The target, fatty acid-binding protein 1 from Eumeta variegata: MADFLGKVYKYERSENDEAYLDFLGIQGDNRAAYLNAKPSVKLTKNGDNYTFDIMLGERTISNTFQPGKDFDEQMAPGVTYKSTCIVESNKLLQMQQHPSGKLITITREFSPAEMKATTTAEGWSGSATRYYKAV

The starting design, a 94-residue minibinder: MSERERLVEELLRNIEEEFGGNEDEFYDFADEVAEFYLRAEDLQDFVEMVRNRGYGRFARLMVQLFALLKEDGENREDAVRRFRRYLRRYRRRR

A model of the two together, with the target as the first chain:
Amino acid sequence: MADFLGKVYKYERSENDEAYLDFLGIQGDNRAAYLNAKPSVKLTKNGDNYTFDIMLGERTISNTFQPGKDFDEQMAPGVTYKSTCIVESNKLLQMQQHPSGKLITITREFSPAEMKATTTAEGWSGSATRYYKAV
Amino acid sequence: MSERERLVEELLRNIEEEFGGNEDEFYDFADEVAEFYLRAEDLQDFVEMVRNRGYGRFARLMVQLFALLKEDGENREDAVRRFRRYLRRYRRRR
Repeated sequence: MADFLGKVYKYERSENDEAYLDFLGIQGDNRAAYLNAKPSVKLTKNGDNYTFDIMLGERTISNTFQPGKDFDEQMAPGVTYKSTCIVESNKLLQMQQHPSGKLITITREFSPAEMKATTTAEGWSGSATRYYKAV
Repeated sequence: MSERERLVEELLRNIEEEFGGNEDEFYDFADEVAEFYLRAEDLQDFVEMVRNRGYGRFARLMVQLFALLKEDGENREDAVRRFRRYLRRYRRRR
């Protein structure tokens, strides 16, 4: 229910990240950074606002949103996606609209011990999954 | 007030860009999306249906609109009827 709020989940492993990056055309240092990153994540709620933190070493990227309302998500310097998130039960659904207009979805399913993040993209037949453990 | 109207206006603009010269496609789109929303297990399932059909560019706006209608206490059938009324009203204006 809401018992996953405030818990930290640490990256453990991935499936199909390379195929996803191939689909996106991400190469070089950006590709290596994505594949080597081992972030911790946390979802918190304060009033009507949720904040999703991505903690990578000493750097933290935070996005604060209200469910069902757009926010601008910084993907890289000068690159912003429109994102909308919905919280349903133990799931955080994130819909990113790529500048091309194509939909990227990330579904994060939280349990007391684990969180699983599944990414799909319009025009791609696969899916990519990242697995996290509660700490 | 203006958040609901803004979402509907933006959605209709995107639909007109996709289907603008074809009234049958406009109504077919509305019927199909309504059917997805009525049958979906949850909003994630709805988004997958929309994406798989090739309507992914509309998914974000549709979810926002239906989420807002749900906050107003409407069941899914009422939300679908209101969506269709918005479509018909804005088409008459255009």

The site lay mostly on the target's strands, with nonpolar I86, L93, M95 and L103 set among threonines and charged residues, and loop residues such as G68, D70 and E122 around them. The binder faced it with helices 3 and 4. From helix 3, L43 lay against target I86 and E88, Q44 hydrogen-bonded to T107, and R51 rested on E122. From helix 4, R60 and Q64 reached target D70 and T84, while V63 covered I86 and M95.

Structures and outcomes alike were computed, not measured, with each effect judged by comparing predicted interfaces. Every mutant was made from the running best, initially the starting design.

## Mutant 1: Q64F

Relative to the running best, Q64F made a far poorer predicted binder. Q64, on helix 4, had hydrogen-bonded to target D70 and T84 and lain against G68. The mutant could not be placed reliably on the target, so its contacts were unknown. Phenylalanine cannot replace those hydrogen bonds, which probably made it a poor match for this polar patch.

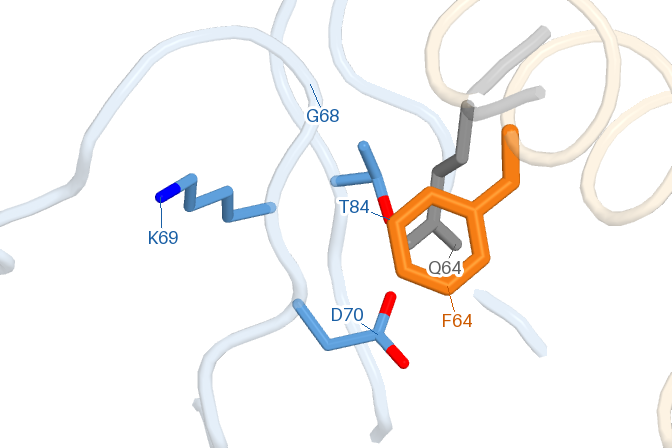
Q64F laid onto the earlier pose near target G68, K69, D70 and T84, with the old side chain gray, the new one orange and target residues blue. In every panel, a dashed line is a polar contact in that particular model; the text goes by what most predictions agree on, which may be fewer bonds.

## Mutant 2: L43I

Predicted affinity was compromised by L43I. The helix 3 leucine had nestled against target I86 and E88, with a backbone hydrogen bond to E88, but the mutant's placement was uncertain. Isoleucine is just as large but branches next to the backbone, so its shape may have crowded this close approach.

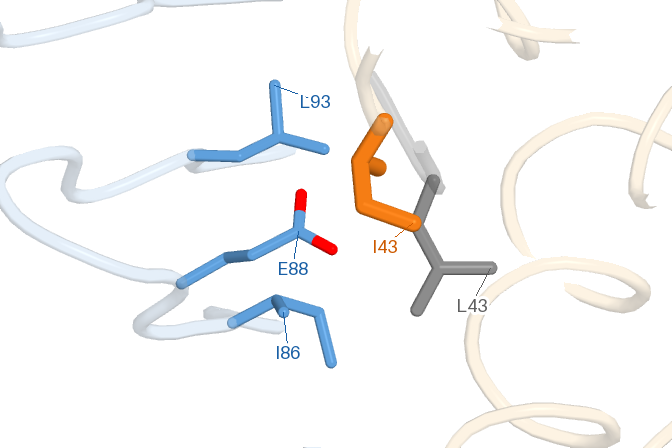
L43I beside target I86, E88 and L93.

## Mutant 3: R60S

For R60S, the computed verdict was a severely impaired binder, with no dependable binding position. R60, on helix 4, had formed a salt bridge with target D70, hydrogen-bonded to Q97 and stretched across K82 and T84. Serine has neither the charge nor the reach for this, the likely reason for so large a loss.

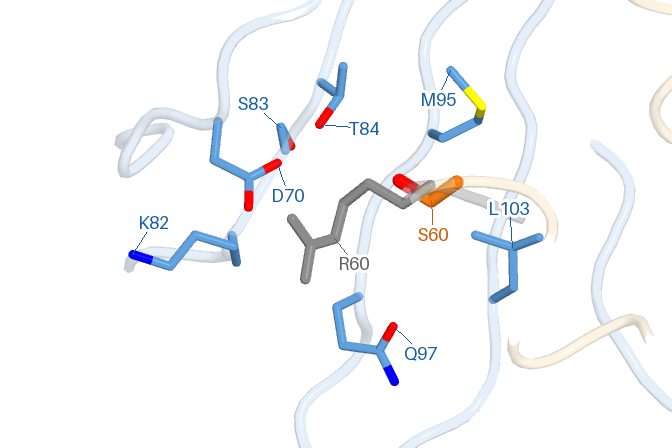
R60S with target D70, K82, S83, T84, M95, Q97 and L103.

## Mutant 4: E3Y

When E3Y was applied, predicted binding went down sharply. E3, on helix 1, had only grazed target K69, and the mutant gave no trustworthy complex. Losing a negative charge near a lysine could matter, but so faint a contact did not explain the drop.

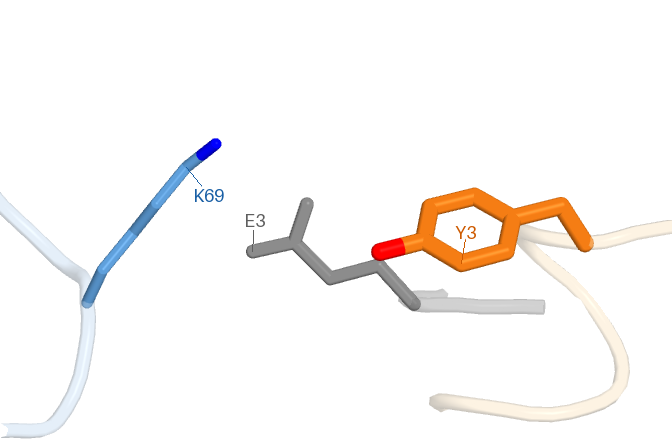
E3Y laid onto the earlier pose near target K69.

## Mutant 5: R51K+F66Y

Compared with the running best, R51K+F66Y gave a much poorer binder in the model, with no clear placement. R51, on helix 3, had leaned on target E122, while F66, on helix 4, had no consistent target contact. Lysine keeps the charge but loses arginine's flat tip, and tyrosine adds a hydroxyl to the ring. Either could have been responsible.

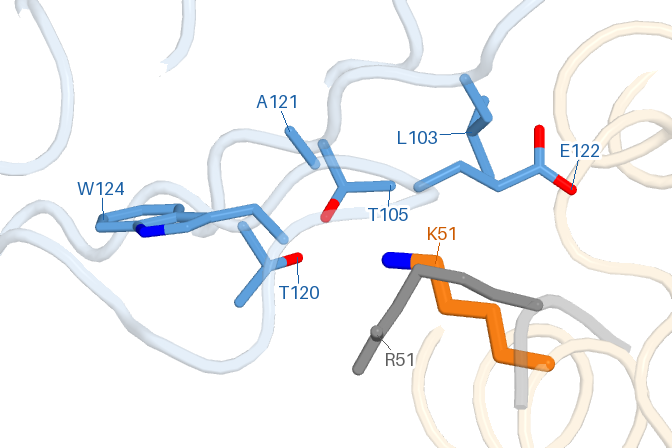
R51K laid onto the earlier pose near target L103, T105, T120, A121, E122 and W124.

## Mutant 6: Q44L

Expected affinity was heavily compromised by Q44L. The helix 3 glutamine had touched and hydrogen-bonded to target T107, and the mutant did not settle into a credible complex. Leucine's side chain offers nothing to a threonine hydroxyl, suggesting that a polar tip mattered here.

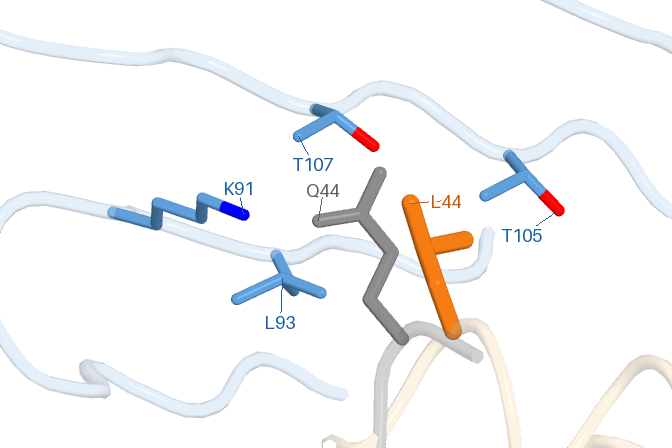
Q44L among target K91, L93, T105 and T107.

## Mutant 7: Q44M

The predicted verdict on Q44M was an impaired binder, though less so than with leucine. Methionine lay against target L93, T105 and T107, but the hydrogen bond to T107 was gone, and binder R51 lost touch with E122. A flexible chain may have fitted more easily than a branched one, yet the added packing apparently did not repay what was lost.

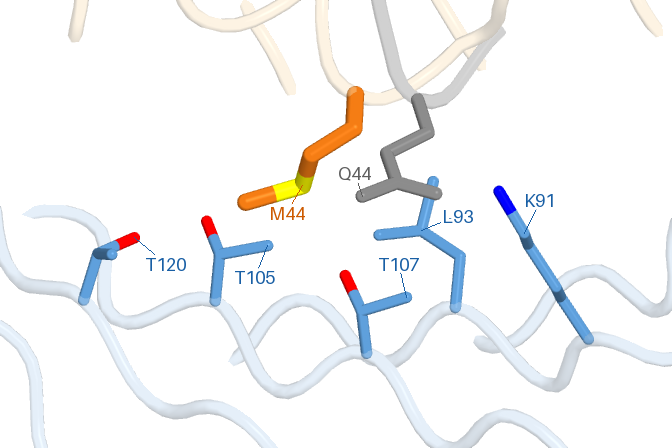
Q44M among target K91, L93, T105, T107 and T120.

## Mutant 8: L11I+G56T

With L11I+G56T applied, modelled binding went down. Position 11, on helix 1, made no lasting target contact with either side chain. In the binder's loop, G56 had formed a backbone hydrogen bond to target E122, whereas T56 merely rested against it. Binder R51 also left E122, although R60 gained a hydrogen bond to T84 and Q64 one to the backbone of G68. Threonine may have restricted a loop that needed glycine's freedom, but L11I could also have contributed.

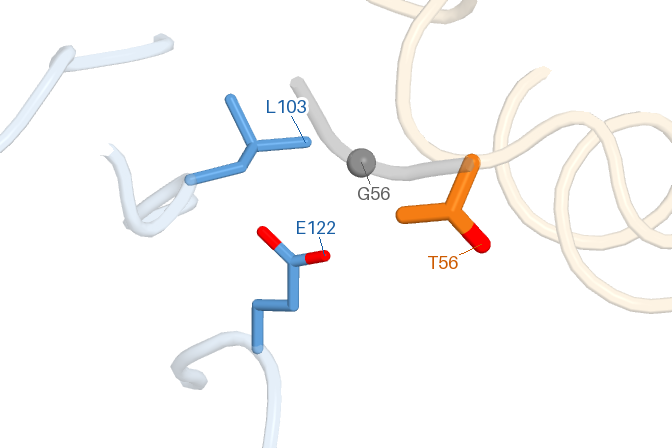
G56T near target L103 and E122.

## Mutant 9: E3M

Relative to the running best, E3M yielded a poorer predicted binder. The fleeting contact with target K69 disappeared, and methionine found no regular partner. Elsewhere, binder R57 gained a backbone hydrogen bond to target E122. These small changes did not account for the decline.

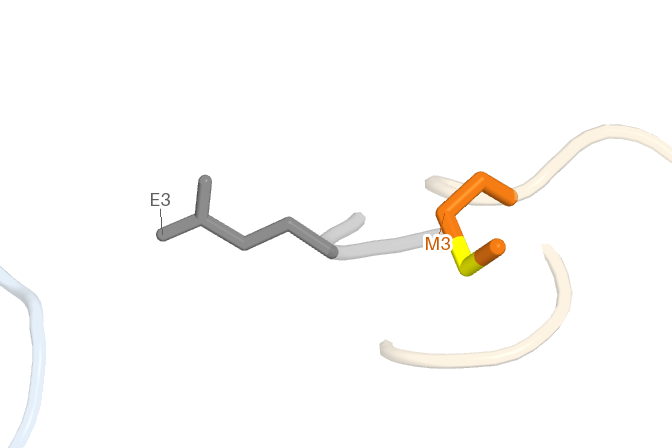
E3M with the old binder laid onto the new pose and no target residue close enough to draw.

## Mutant 10: R51H+A59P

Computed affinity was badly compromised by R51H+A59P, and the complex was too uncertain to interpret. R51 had lain against target E122, and A59, on helix 4, had just brushed M95 and L103. Histidine is shorter than arginine and mostly uncharged, while proline can distort a helix. Their effects could not be separated.

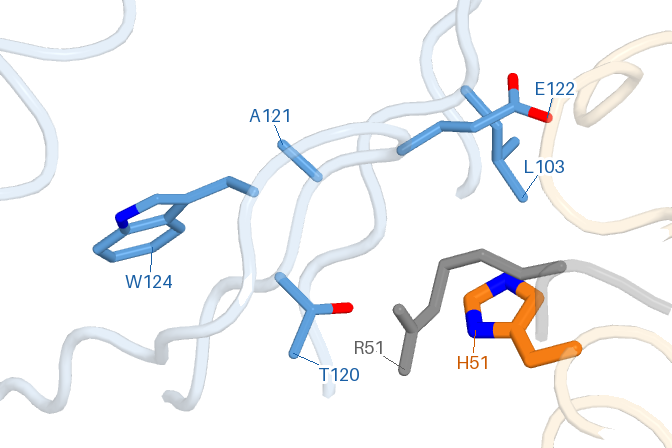
R51H laid onto the earlier pose near target L103, T120, A121, E122 and W124.

## Mutant 11: E3I

E3I drew the verdict of a greatly impaired binder in the prediction, with no reliable docked position. Again, the marginal contact with target K69 explained little. Tyrosine, methionine and isoleucine all removed a charge near the start of helix 1, where glutamate often stabilizes a helix, so the effect may have arisen within the binder.

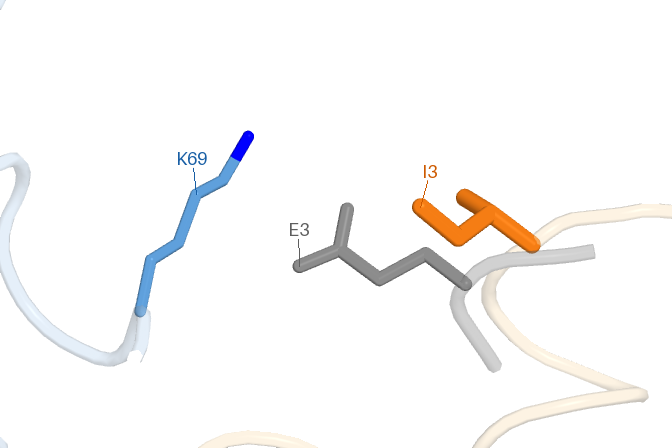
E3I laid onto the earlier pose near target K69.

## Mutant 12: E3Y+Q44H

Once E3Y+Q44H was applied, expected binding fell steeply, and no convincing complex emerged. The mutations replaced both the glutamate near target K69 and the glutamine bonded to T107. Because E3Y alone had already caused a large predicted loss, this mutant showed only that histidine at 44 did not rescue it.

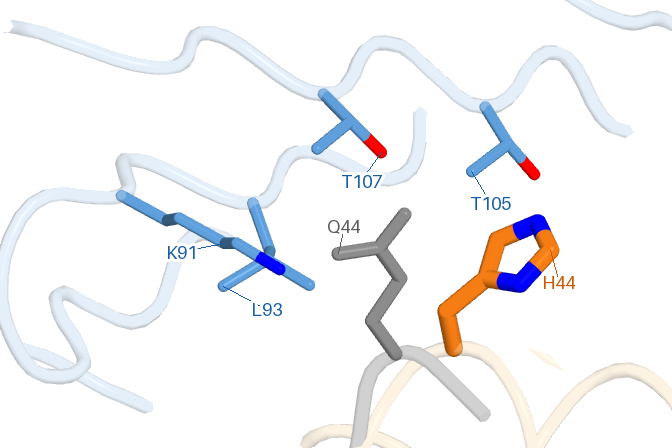
Q44H among target K91, L93, T105 and T107.

## Mutant 13: R51W

Against the running best, R51W made a poorer binder in the model. Where arginine had rested on target E122, tryptophan spread over L103, T105, T120, A121 and E122. However, binder L43 and G56 lost their backbone hydrogen bonds to E88 and E122, respectively, and Q44 no longer pressed against T107. The bulky ring seemed to gain local contact by disturbing the fit elsewhere.

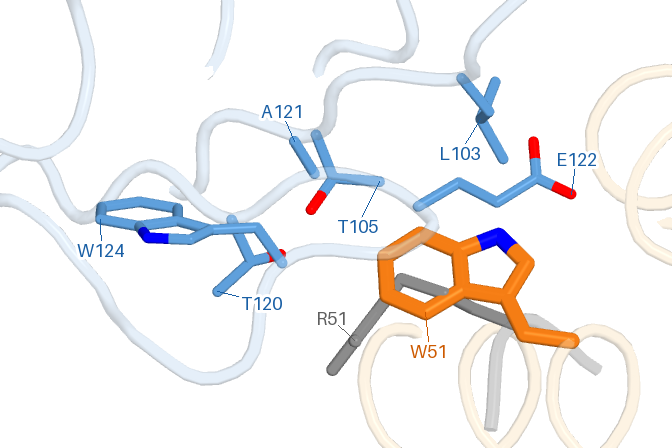
R51W with target L103, T105, T120, A121, E122 and W124.

## Mutant 14: L43A+L61Y

Predicted affinity was greatly improved by L43A+L61Y, which became the running best. A43 kept the contact with target I86 and the backbone hydrogen bond to E88, but no longer packed against E88. Position 61, on helix 4, had no persistent target contact before or after.

The surrounding interface rearranged. Binder V47 and A59 now lay against target M95, and R51 hydrogen-bonded to T105. Binder R51 and G56 gave up their contacts with E122, and Q44 moved from T107 to a hydrogen bond with K91. A smaller residue at 43 may have let the helices settle over M95, but tyrosine could have altered the binder's own packing, and neither mutation was tested alone.

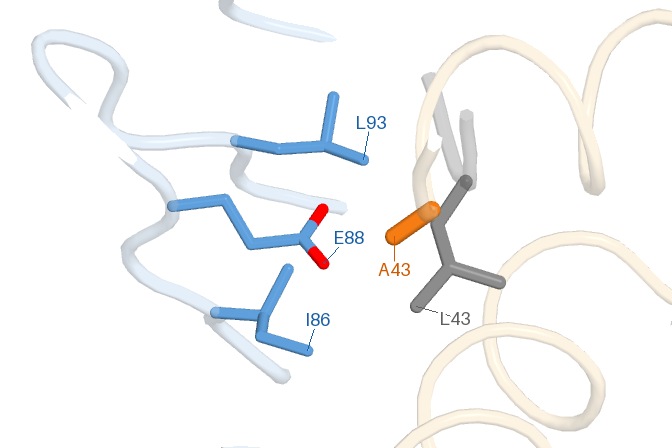
L43A beside target I86, E88 and L93.

## Mutant 15: A30L+A67G

For A30L+A67G, the modelled verdict was a strongly impaired binder that could not be positioned with confidence. Binder A30, on helix 2, had no regular target contact, and A67, on helix 4, had only skimmed target P67, G68 and I86. These contacts explained little. Leucine might have crowded the binder's fold, or glycine might have loosened helix 4.

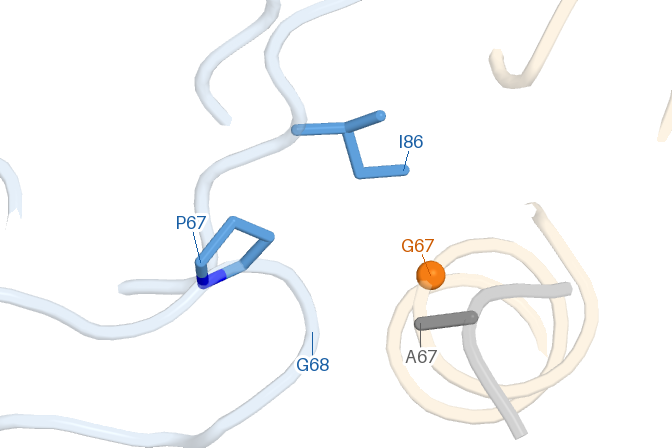
A67G near target P67, G68 and I86.

## Mutant 16: Q44E

When Q44E was applied to the running best, which carried L43A+L61Y, predicted binding went up, and the mutation was kept. The glutamine's hydrogen bond to target K91 became a salt bridge. Glutamate has nearly the same shape, so it probably preserved the fit while adding attraction to the lysine. This agreed with the earlier hint that position 44 suited a polar tip, although its partner had since changed.

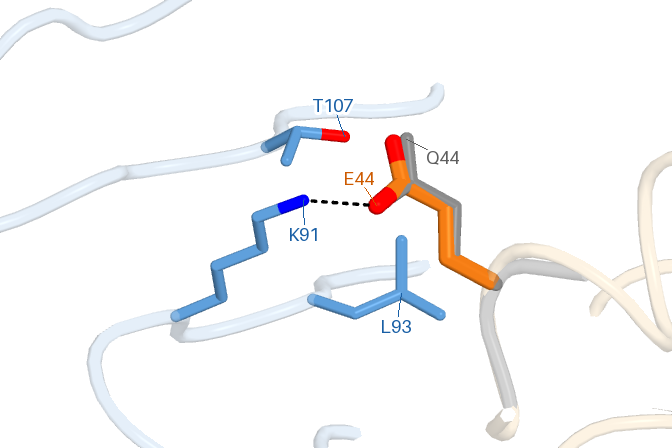
Q44E near target K91, L93 and T107.

## The resulting design

The best design overall carried L43A+Q44E+L61Y, and was predicted to bind far better than the start, with a confidently modelled interface.

Its sequence: MSERERLVEELLRNIEEEFGGNEDEFYDFADEVAEFYLRAEDAEDFVEMVRNRGYGRFARYMVQLFALLKEDGENREDAVRRFRRYLRRYRRRR

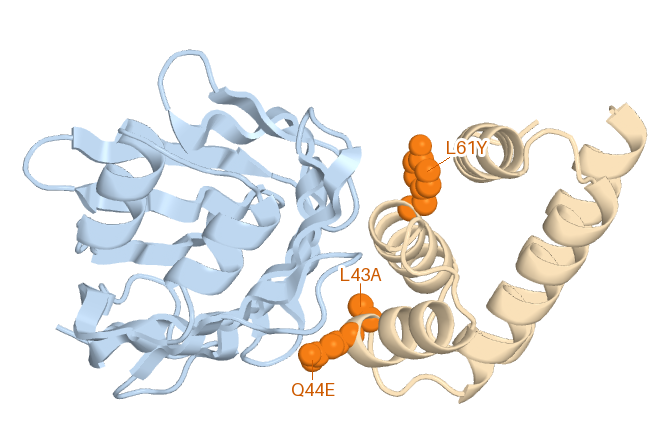
The whole final complex, with the target pale blue, the binder pale orange and the side chains that differ from the start as orange spheres.

## What this target wants

The predictions favored a nonpolar center bordered by matched polar groups. In the final model, compact binder side chains V47, A59 and V63 covered target M95, while A43, V63 and F66 met I86. Alanine at 43 retained the backbone hydrogen bond to E88, though its benefit was seen only together with tyrosine at 61.

Around that center, the predictions favored a long, positive side chain at binder position 60 for target D70, a hydrogen-bonding one at 64 for D70 and T84, and a negative one at 44 for K91. Binder R51 hydrogen-bonded to target T105, and binder K70 formed a salt bridge with E88. Binder D42 remained close to the like charge of E88, a possible repulsion that went untested.

The predictions argued against nonpolar residues at binder positions 44 and 64, serine at 60, isoleucine at 43 and tryptophan at 51. They also favored keeping E3, for reasons the contacts did not reveal. Threonine at 56, proline at 59 and glycine at 67 deserved caution, but each appeared only in a double mutant. Extra packing was not favored where it came at the cost of existing hydrogen bonds and brought no new ones.